Reading a minibinder interface on a bacterial thioesterase

An arginine sits in a loop at one side of this site on a bacterial thioesterase, offering a positive charge beside a largely nonpolar stretch of strands. The binder is an 86-residue miniprotein. Its structures and all changes in its binding are predictions of a computational model, with nothing observed at the bench.

The target sequence is MSTSLPDVPEVASVFDITVRWSDLDAYAHVNNVQYLRLFEEARVHAFKAWFGQGRDLIDEGMLVVSQAIDYLLPMEFAYAPARVAVWCGGVGGASFELGYAVAGPEGDDTVYARGRVSLVAYDLRQQRPRRLGAEEREALAAVTGPSPVLRSDRSVGGGARGATA

The starting binder is GPDVFFDPKTNQLRLFLPSDASIEELAKAFEAFSKAWKKRKGGKLSQADIIMMQAQFFNDNEEAFDNLSEEEEDELWKEFKKILKR

Modelled complex:
Amino acid sequence: MSTSLPDVPEVASVFDITVRWSDLDAYAHVNNVQYLRLFEEARVHAFKAWFGQGRDLIDEGMLVVSQAIDYLLPMEFAYAPARVAVWCGGVGGASFELGYAVAGPEGDDTVYARGRVSLVAYDLRQQRPRRLGAEEREALAAVTGPSPVLRSDRSVGGGARGATA
Amino acid sequence: GPDVFFDPKTNQLRLFLPSDASIEELAKAFEAFSKAWKKRKGGKLSQADIIMMQAQFFNDNEEAFDNLSEEEEDELWKEFKKILKR
């Protein structure tokens, strides 16, 4: 029986990311700001896996333009790496969204954090959006699944769908 | 032509022009789009807001951009930068 992570699509890429002692707060839990570093490290691995080695982010720039994260449970230090799941939640012509989940080491399928990151394919030299290429779009399609649902999407003020006409 | 509208499914402002829209029409549409973005953000756009807005405008009008020559597209993006400085 699979021990799949809750609300993580089967197509998601999962990476082992080392939690450093410097990532901890005074209570020996992963400091909330450091979850974004875990996302970034996982994203570097994901981009290599999805788009191939050696692709230069300058010529094929991709800028993070917003991030949202839910901190679900405090994560304690373990001597084994955390697992970070990354997948694509949707693709536009020059933009895409990534979903994230942070789980414990192998055997601990608790999800401690969940995130959504928006990126724009960007030409750093010309300082304008660039088109995602066909190969990039195919790679993202292969790892596309439902975007994570975050607390702000269901907030008391009528939820994320409060503007449904 | 189409106006700026809010799409509740994506929680984003959208604006669609015909694929044969001229540079002048695209520039005017972008100006209207940027004003709507500023209003939604409380009057000021961060650099990240500008990048997201540009990407959304491009995504919604990709065919119109594809019909421009390289020189025409370069001219249009220069005009967008002028509009944002206003």

That arginine is the target's R131, and it forms salt bridges with the binder's D66 and E73. The binder's second helix lays A48, I51, M52 and A55 over a patch formed by target V65, V120 and Y122, while its F58 and N59 meet the target loop from G92 to A94. From the third helix, D74 pairs with target R128, and W77 rests on target R128 and P129. Each variant carries binder substitutions made on the incumbent, the best design so far.

With I50L and E73F, the binder's hold on the target is predicted to loosen. Position 50 has no steady contact either way. F73 lies against target R128 and R131 but cannot replace the glutamate's salt bridge, a plausible cost. The binder also shifts and loses contacts with both target valines.

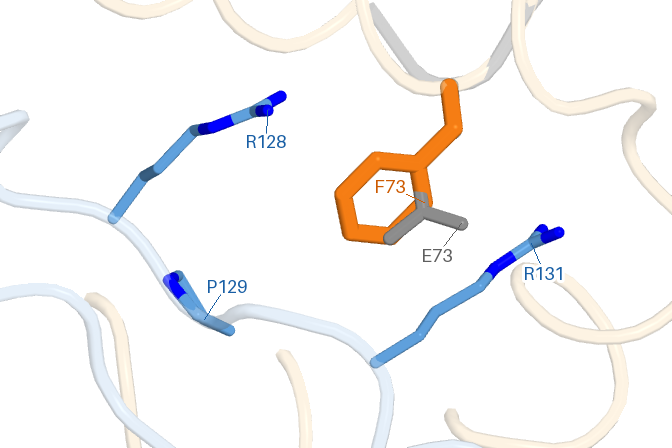
E73F near target R128, P129 and R131, with the old binder overlaid on the new pose, the old side chain gray, the new one orange and target residues blue. In every panel, a dashed line is a polar contact in that particular model; only those that persist from model to model count as bonds in the text.

There is reason to expect that Q56I and N59F leave binding about as strong as before. Position 56 stays out of contact. N59 had hydrogen-bonded to target S95 and the backbone of G93 and A94, whereas F59, in a shifted pose, sits against target V65, S95, S118 and V120. The new packing may roughly pay for the lost bonds. The starting design remains the incumbent.

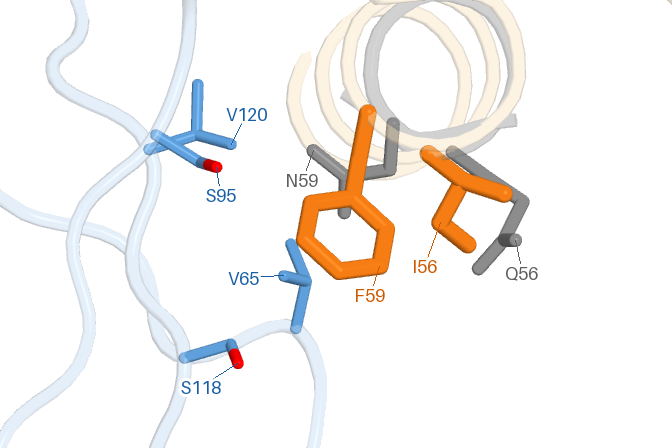
N59F and Q56I with target V65, S95, S118 and V120, the old binder overlaid on the new pose.

What D66Q and E73Q do to predicted binding is weaken it. Both salt bridges to target R131 disappear as the pose shifts: Q66 merely rests against that arginine, and Q73 grazes target R128. Glutamine is polar but neutral, so the loss suggests that charge matters here.

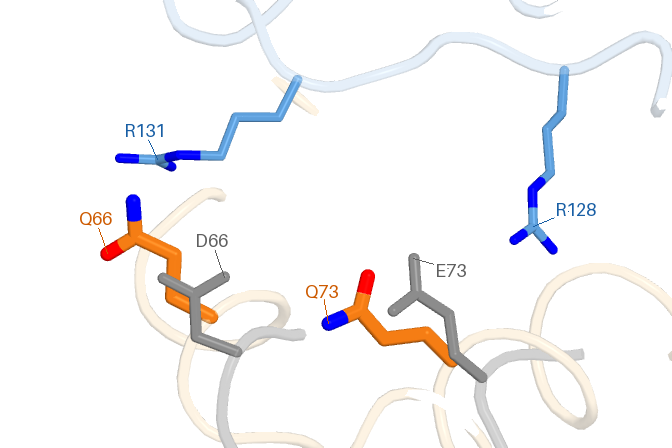
D66Q and E73Q beside target R128 and R131.

For I51M with N59S, the prediction is little change in binding. M51 keeps target Y122 and trades the two valines for L63, while the small S59 gives up the asparagine's hydrogen bonds. The shifted binder gains others, including bonds from its Q54 to target Y122 and the Q127 backbone, which may compensate. The variant is not kept.

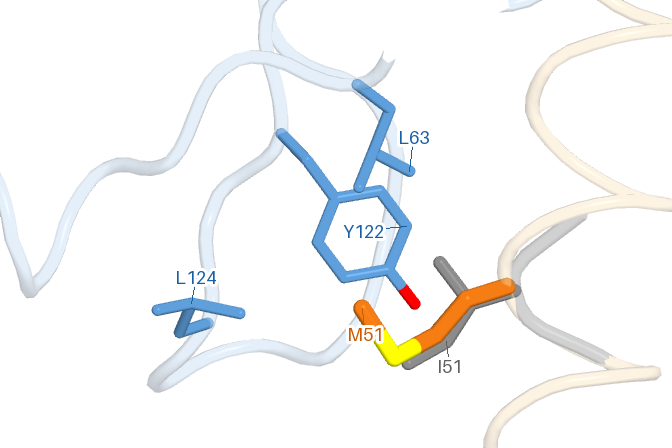
I51M with target L63, Y122 and L124, the old binder overlaid on the new pose.

Against the incumbent, the variant with F58E and N59Y loses on predicted affinity. E58 gains a salt bridge to target R131 but abandons the phenylalanine's packing on G93 and A94, and Y59 touches target G93 without hydrogen-bonding. As the binder shifts, its E73 loses R131, so one salt bridge apparently just displaces another.

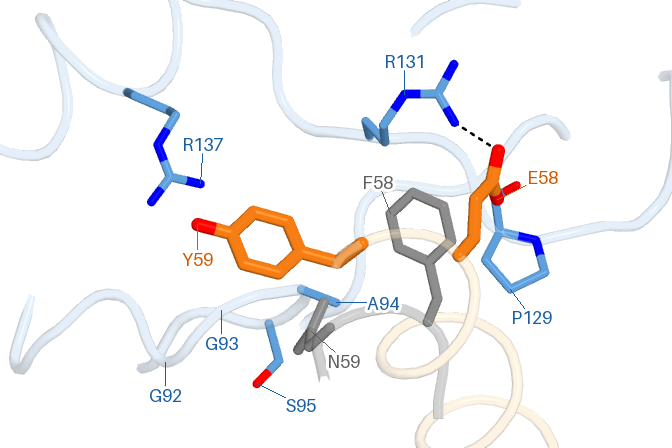
N59Y and F58E near the target's G92 to S95 stretch, P129 and R131.

With A48P and E62W, the modelled grip loosens. P48 only brushes target V65, where alanine had packed, and proline can also strain a helix. E62 was only just within reach of target G93, and the bulky W62 finds no steady partner to make up the difference.

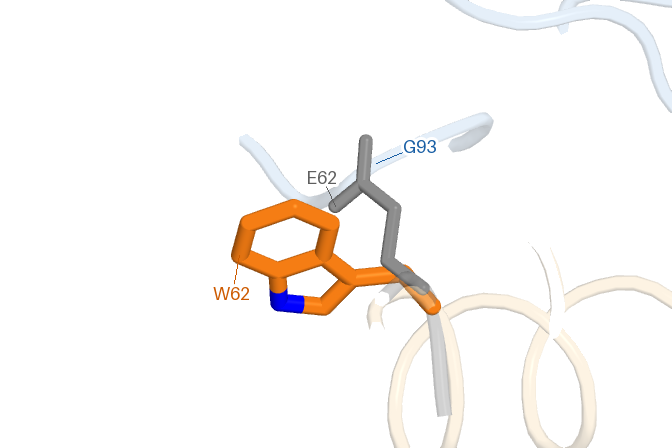
E62W near target G93.

I51Y and D74E can be expected to make binding weaker. Y51 keeps target V65 and Y122 and exchanges V120 for L63. E74 retains the negative charge yet loses the salt bridge to target R128, perhaps because one extra methylene misplaces its carboxylate. Either substitution could be responsible.

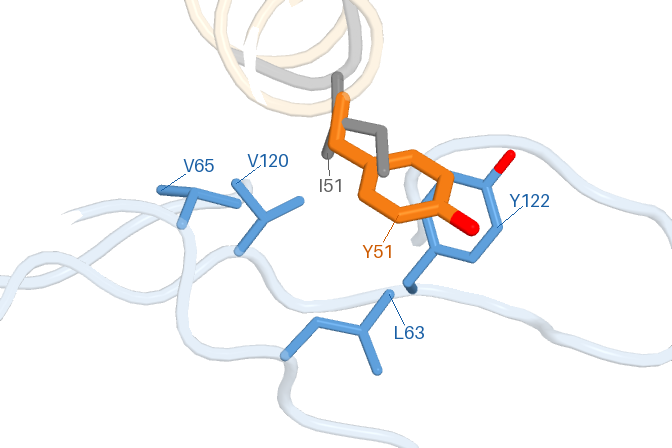
I51Y among target L63, V65, V120 and Y122.

What A48R and F58Y do to computed binding is leave it much as it is. R48 loses target V65 and just grazes L63. Y58 hydrogen-bonds to the target's A94 backbone and lies against A94 and P129. The pose moves, and new hydrogen bonds seem to offset lost packing. The incumbent stays.

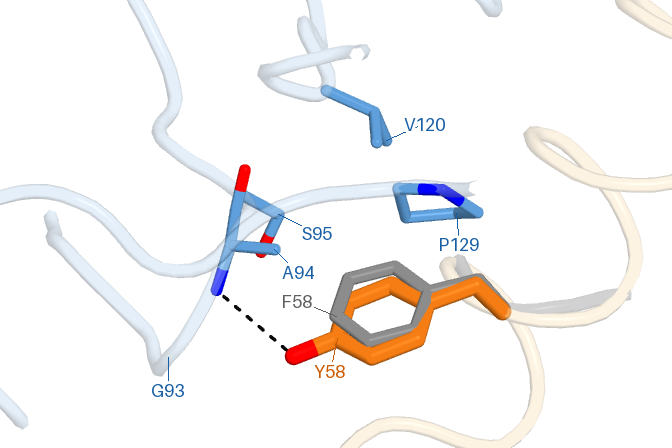
F58Y with target G93, A94, S95, V120 and P129, the old binder overlaid on the new pose.

For F58L with N59F, the prediction is much stronger binding, and this variant becomes the incumbent. L58 leaves target G93 and R131 and fits against A94 and P129, while F59 covers target V65, S95, S118 and V120. In the shifted pose, the binder's Q54 bonds to target Y122 and the Q127 backbone, and its E62 now hydrogen-bonds to the stretch that N59 once held. Since N59F only tied when paired with Q56I, the smaller leucine may let the helix settle around the new ring, though neither substitution is tested alone.

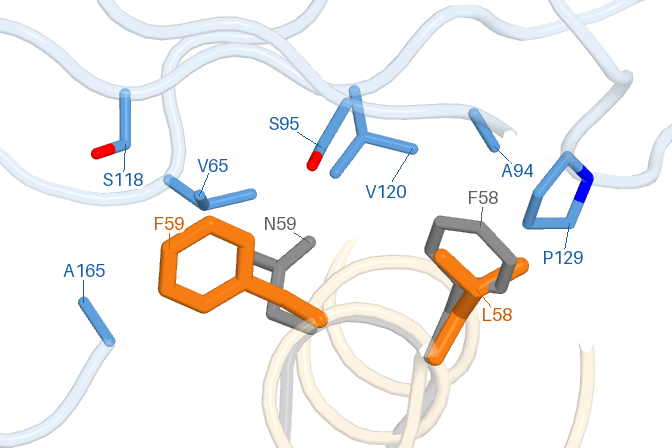
N59F and F58L with target V65, A94, S95, S118, V120 and P129, the old binder overlaid on the new pose.

Against this incumbent, the variant with E62H and W77Q loses heavily on predicted affinity. E62 had accepted hydrogen bonds from the backbone of target G93, A94 and S95 and from the serine side chain, a natural role for a carboxylate. H62 scarcely reaches S95. Q77 keeps target R128 but loses the tryptophan's contact with P129. Both losses probably matter.

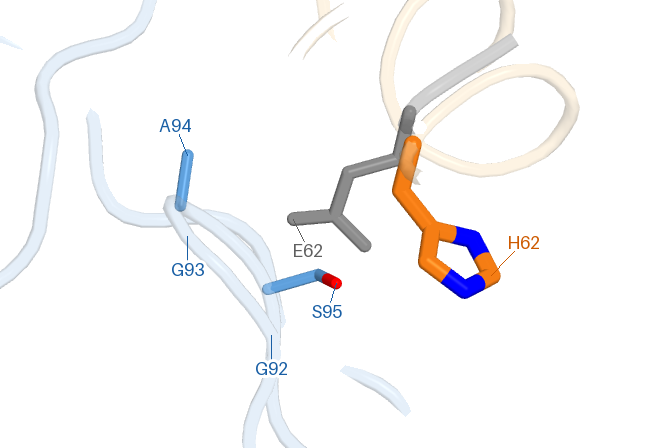
E62H beside target G92, G93, A94 and S95.

With N11K and D60Q, the predicted hold tightens, and both substitutions are carried forward. Neither position touches the target steadily, before or after. Elsewhere, the binder's Q56 gains a hydrogen bond to the target's V65 backbone and its F59 loses contact with target S95, but the contacts do not clearly explain the gain.

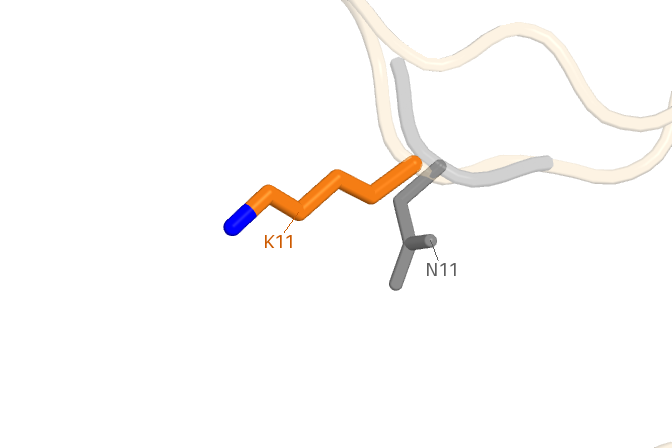
N11K, with no target residue close enough to be drawn.

There is reason to expect that E62N and D66H weaken binding. N62 keeps a hydrogen bond to the target's S95 side chain but none to its backbone. The binder's D66, which now bonds to the target's G93 backbone, gives way to a histidine that hardly touches it. This loop appears to suit acidic partners.

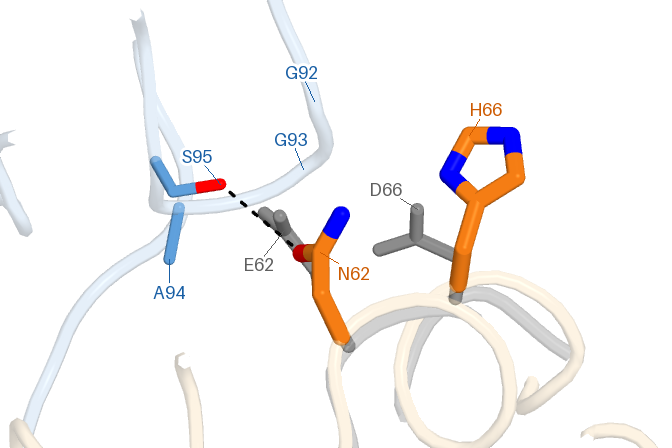
E62N and D66H beside target G92, G93, A94 and S95.

What E62D and E73A do to modelled binding is weaken it sharply. D62 preserves the glutamate's hydrogen bonds, whereas A73 loses the salt bridges that E73 now makes to both target R128 and R131. That points toward position 73, in line with its earlier replacements, although the binder's D66 also loses its bond to target G93.

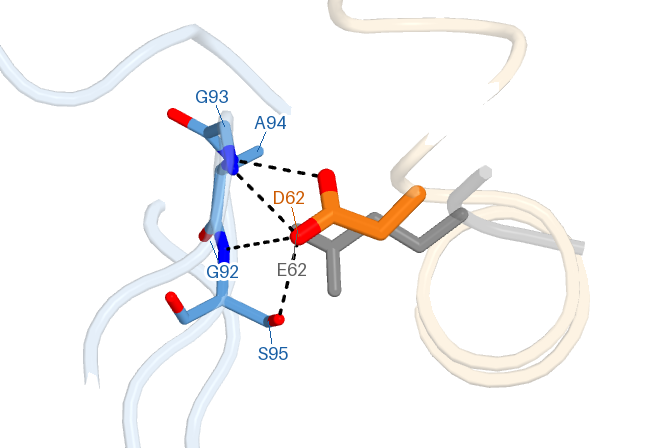
E62D beside target G92, G93, A94 and S95.

For Q56Y with E62V, the prediction is much weaker binding. Y56 lies against target V65 but loses the glutamine's bond to its backbone. V62 has no polar side-chain atoms and forfeits the whole network with target G93, A94 and S95. A new salt bridge from binder E70 to target R131 is evidently not enough.

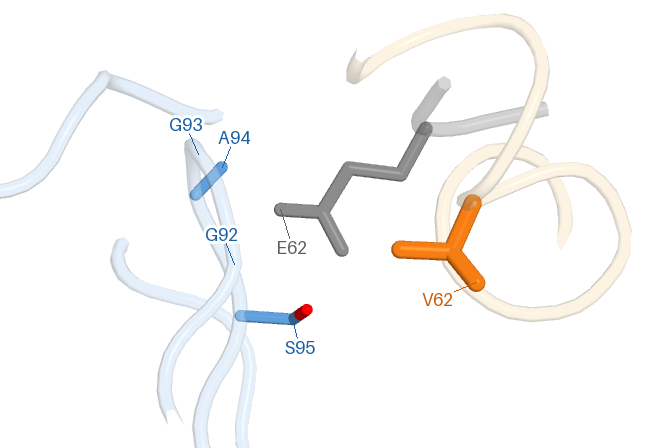
E62V beside target G92, G93, A94 and S95.

Against the incumbent, the variant with Q54L and W77Q falls far behind on predicted affinity. L54 still touches target P129 but cannot hydrogen-bond to Y122 or the Q127 backbone. Q77 again loses target P129. Both variants containing W77Q fare badly, which casts suspicion on it, but each also removes hydrogen bonds elsewhere.

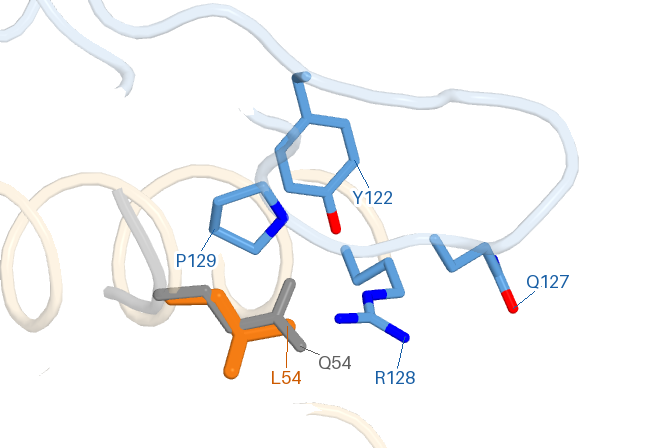
Q54L with target Y122, Q127, R128 and P129.

With F59L and W77F, the hold is predicted to loosen greatly. L59 keeps target V65 and V120 but no longer reaches S66 and S118, and the binder's Q56 loses its backbone bond. F77 touches the same target residues as tryptophan, R128 and P129, with a smaller ring. Reduced coverage at either position could explain the drop.

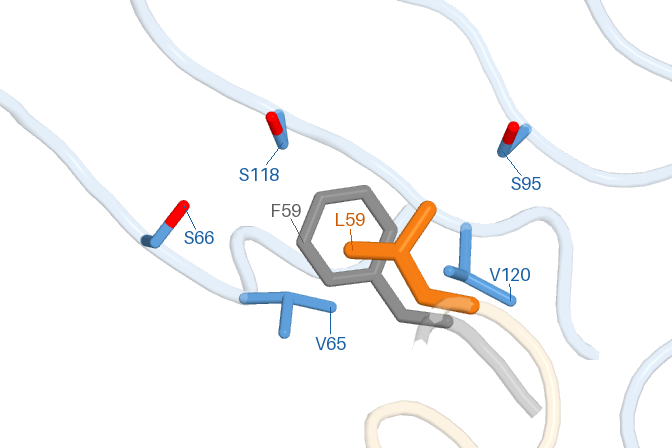
F59L with target V65, S66, S95, S118 and V120.

The best design overall therefore carries N11K, F58L, N59F and D60Q. It has a confidently modelled interface and is predicted to bind far better than the starting design.

Its sequence is GPDVFFDPKTKQLRLFLPSDASIEELAKAFEAFSKAWKKRKGGKLSQADIIMMQAQFLFQNEEAFDNLSEEEEDELWKEFKKILKR

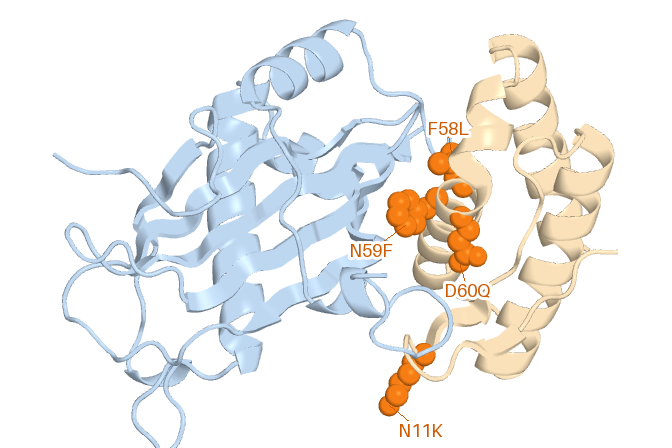
The final complex, with the target pale blue, the binder pale orange and side chains that differ from the start as orange spheres.

The predictions favor a binder that covers the target's strands with nonpolar side chains: phenylalanine at 59 over V65 and V120, together with leucine at 58 against A94 and P129, supported by I51 and A55. Around that core they favor hydrogen-bonding partners, with binder Q54 facing target Y122 and Q127, Q56 facing the V65 backbone, and carboxylates at 62 and 66 facing the stretch from G93 to S95. For the target's R128 and R131 they favor E73 and D74 on the binder, with the broad ring of W77 across target R128 and P129. Because substitutions come in pairs, these individual preferences are inferences. The changes to avoid, by these predictions, are neutralizing the acids at 62, 66 and 73, lengthening D74, making Q54 nonpolar, and shrinking the rings at 59 and 77.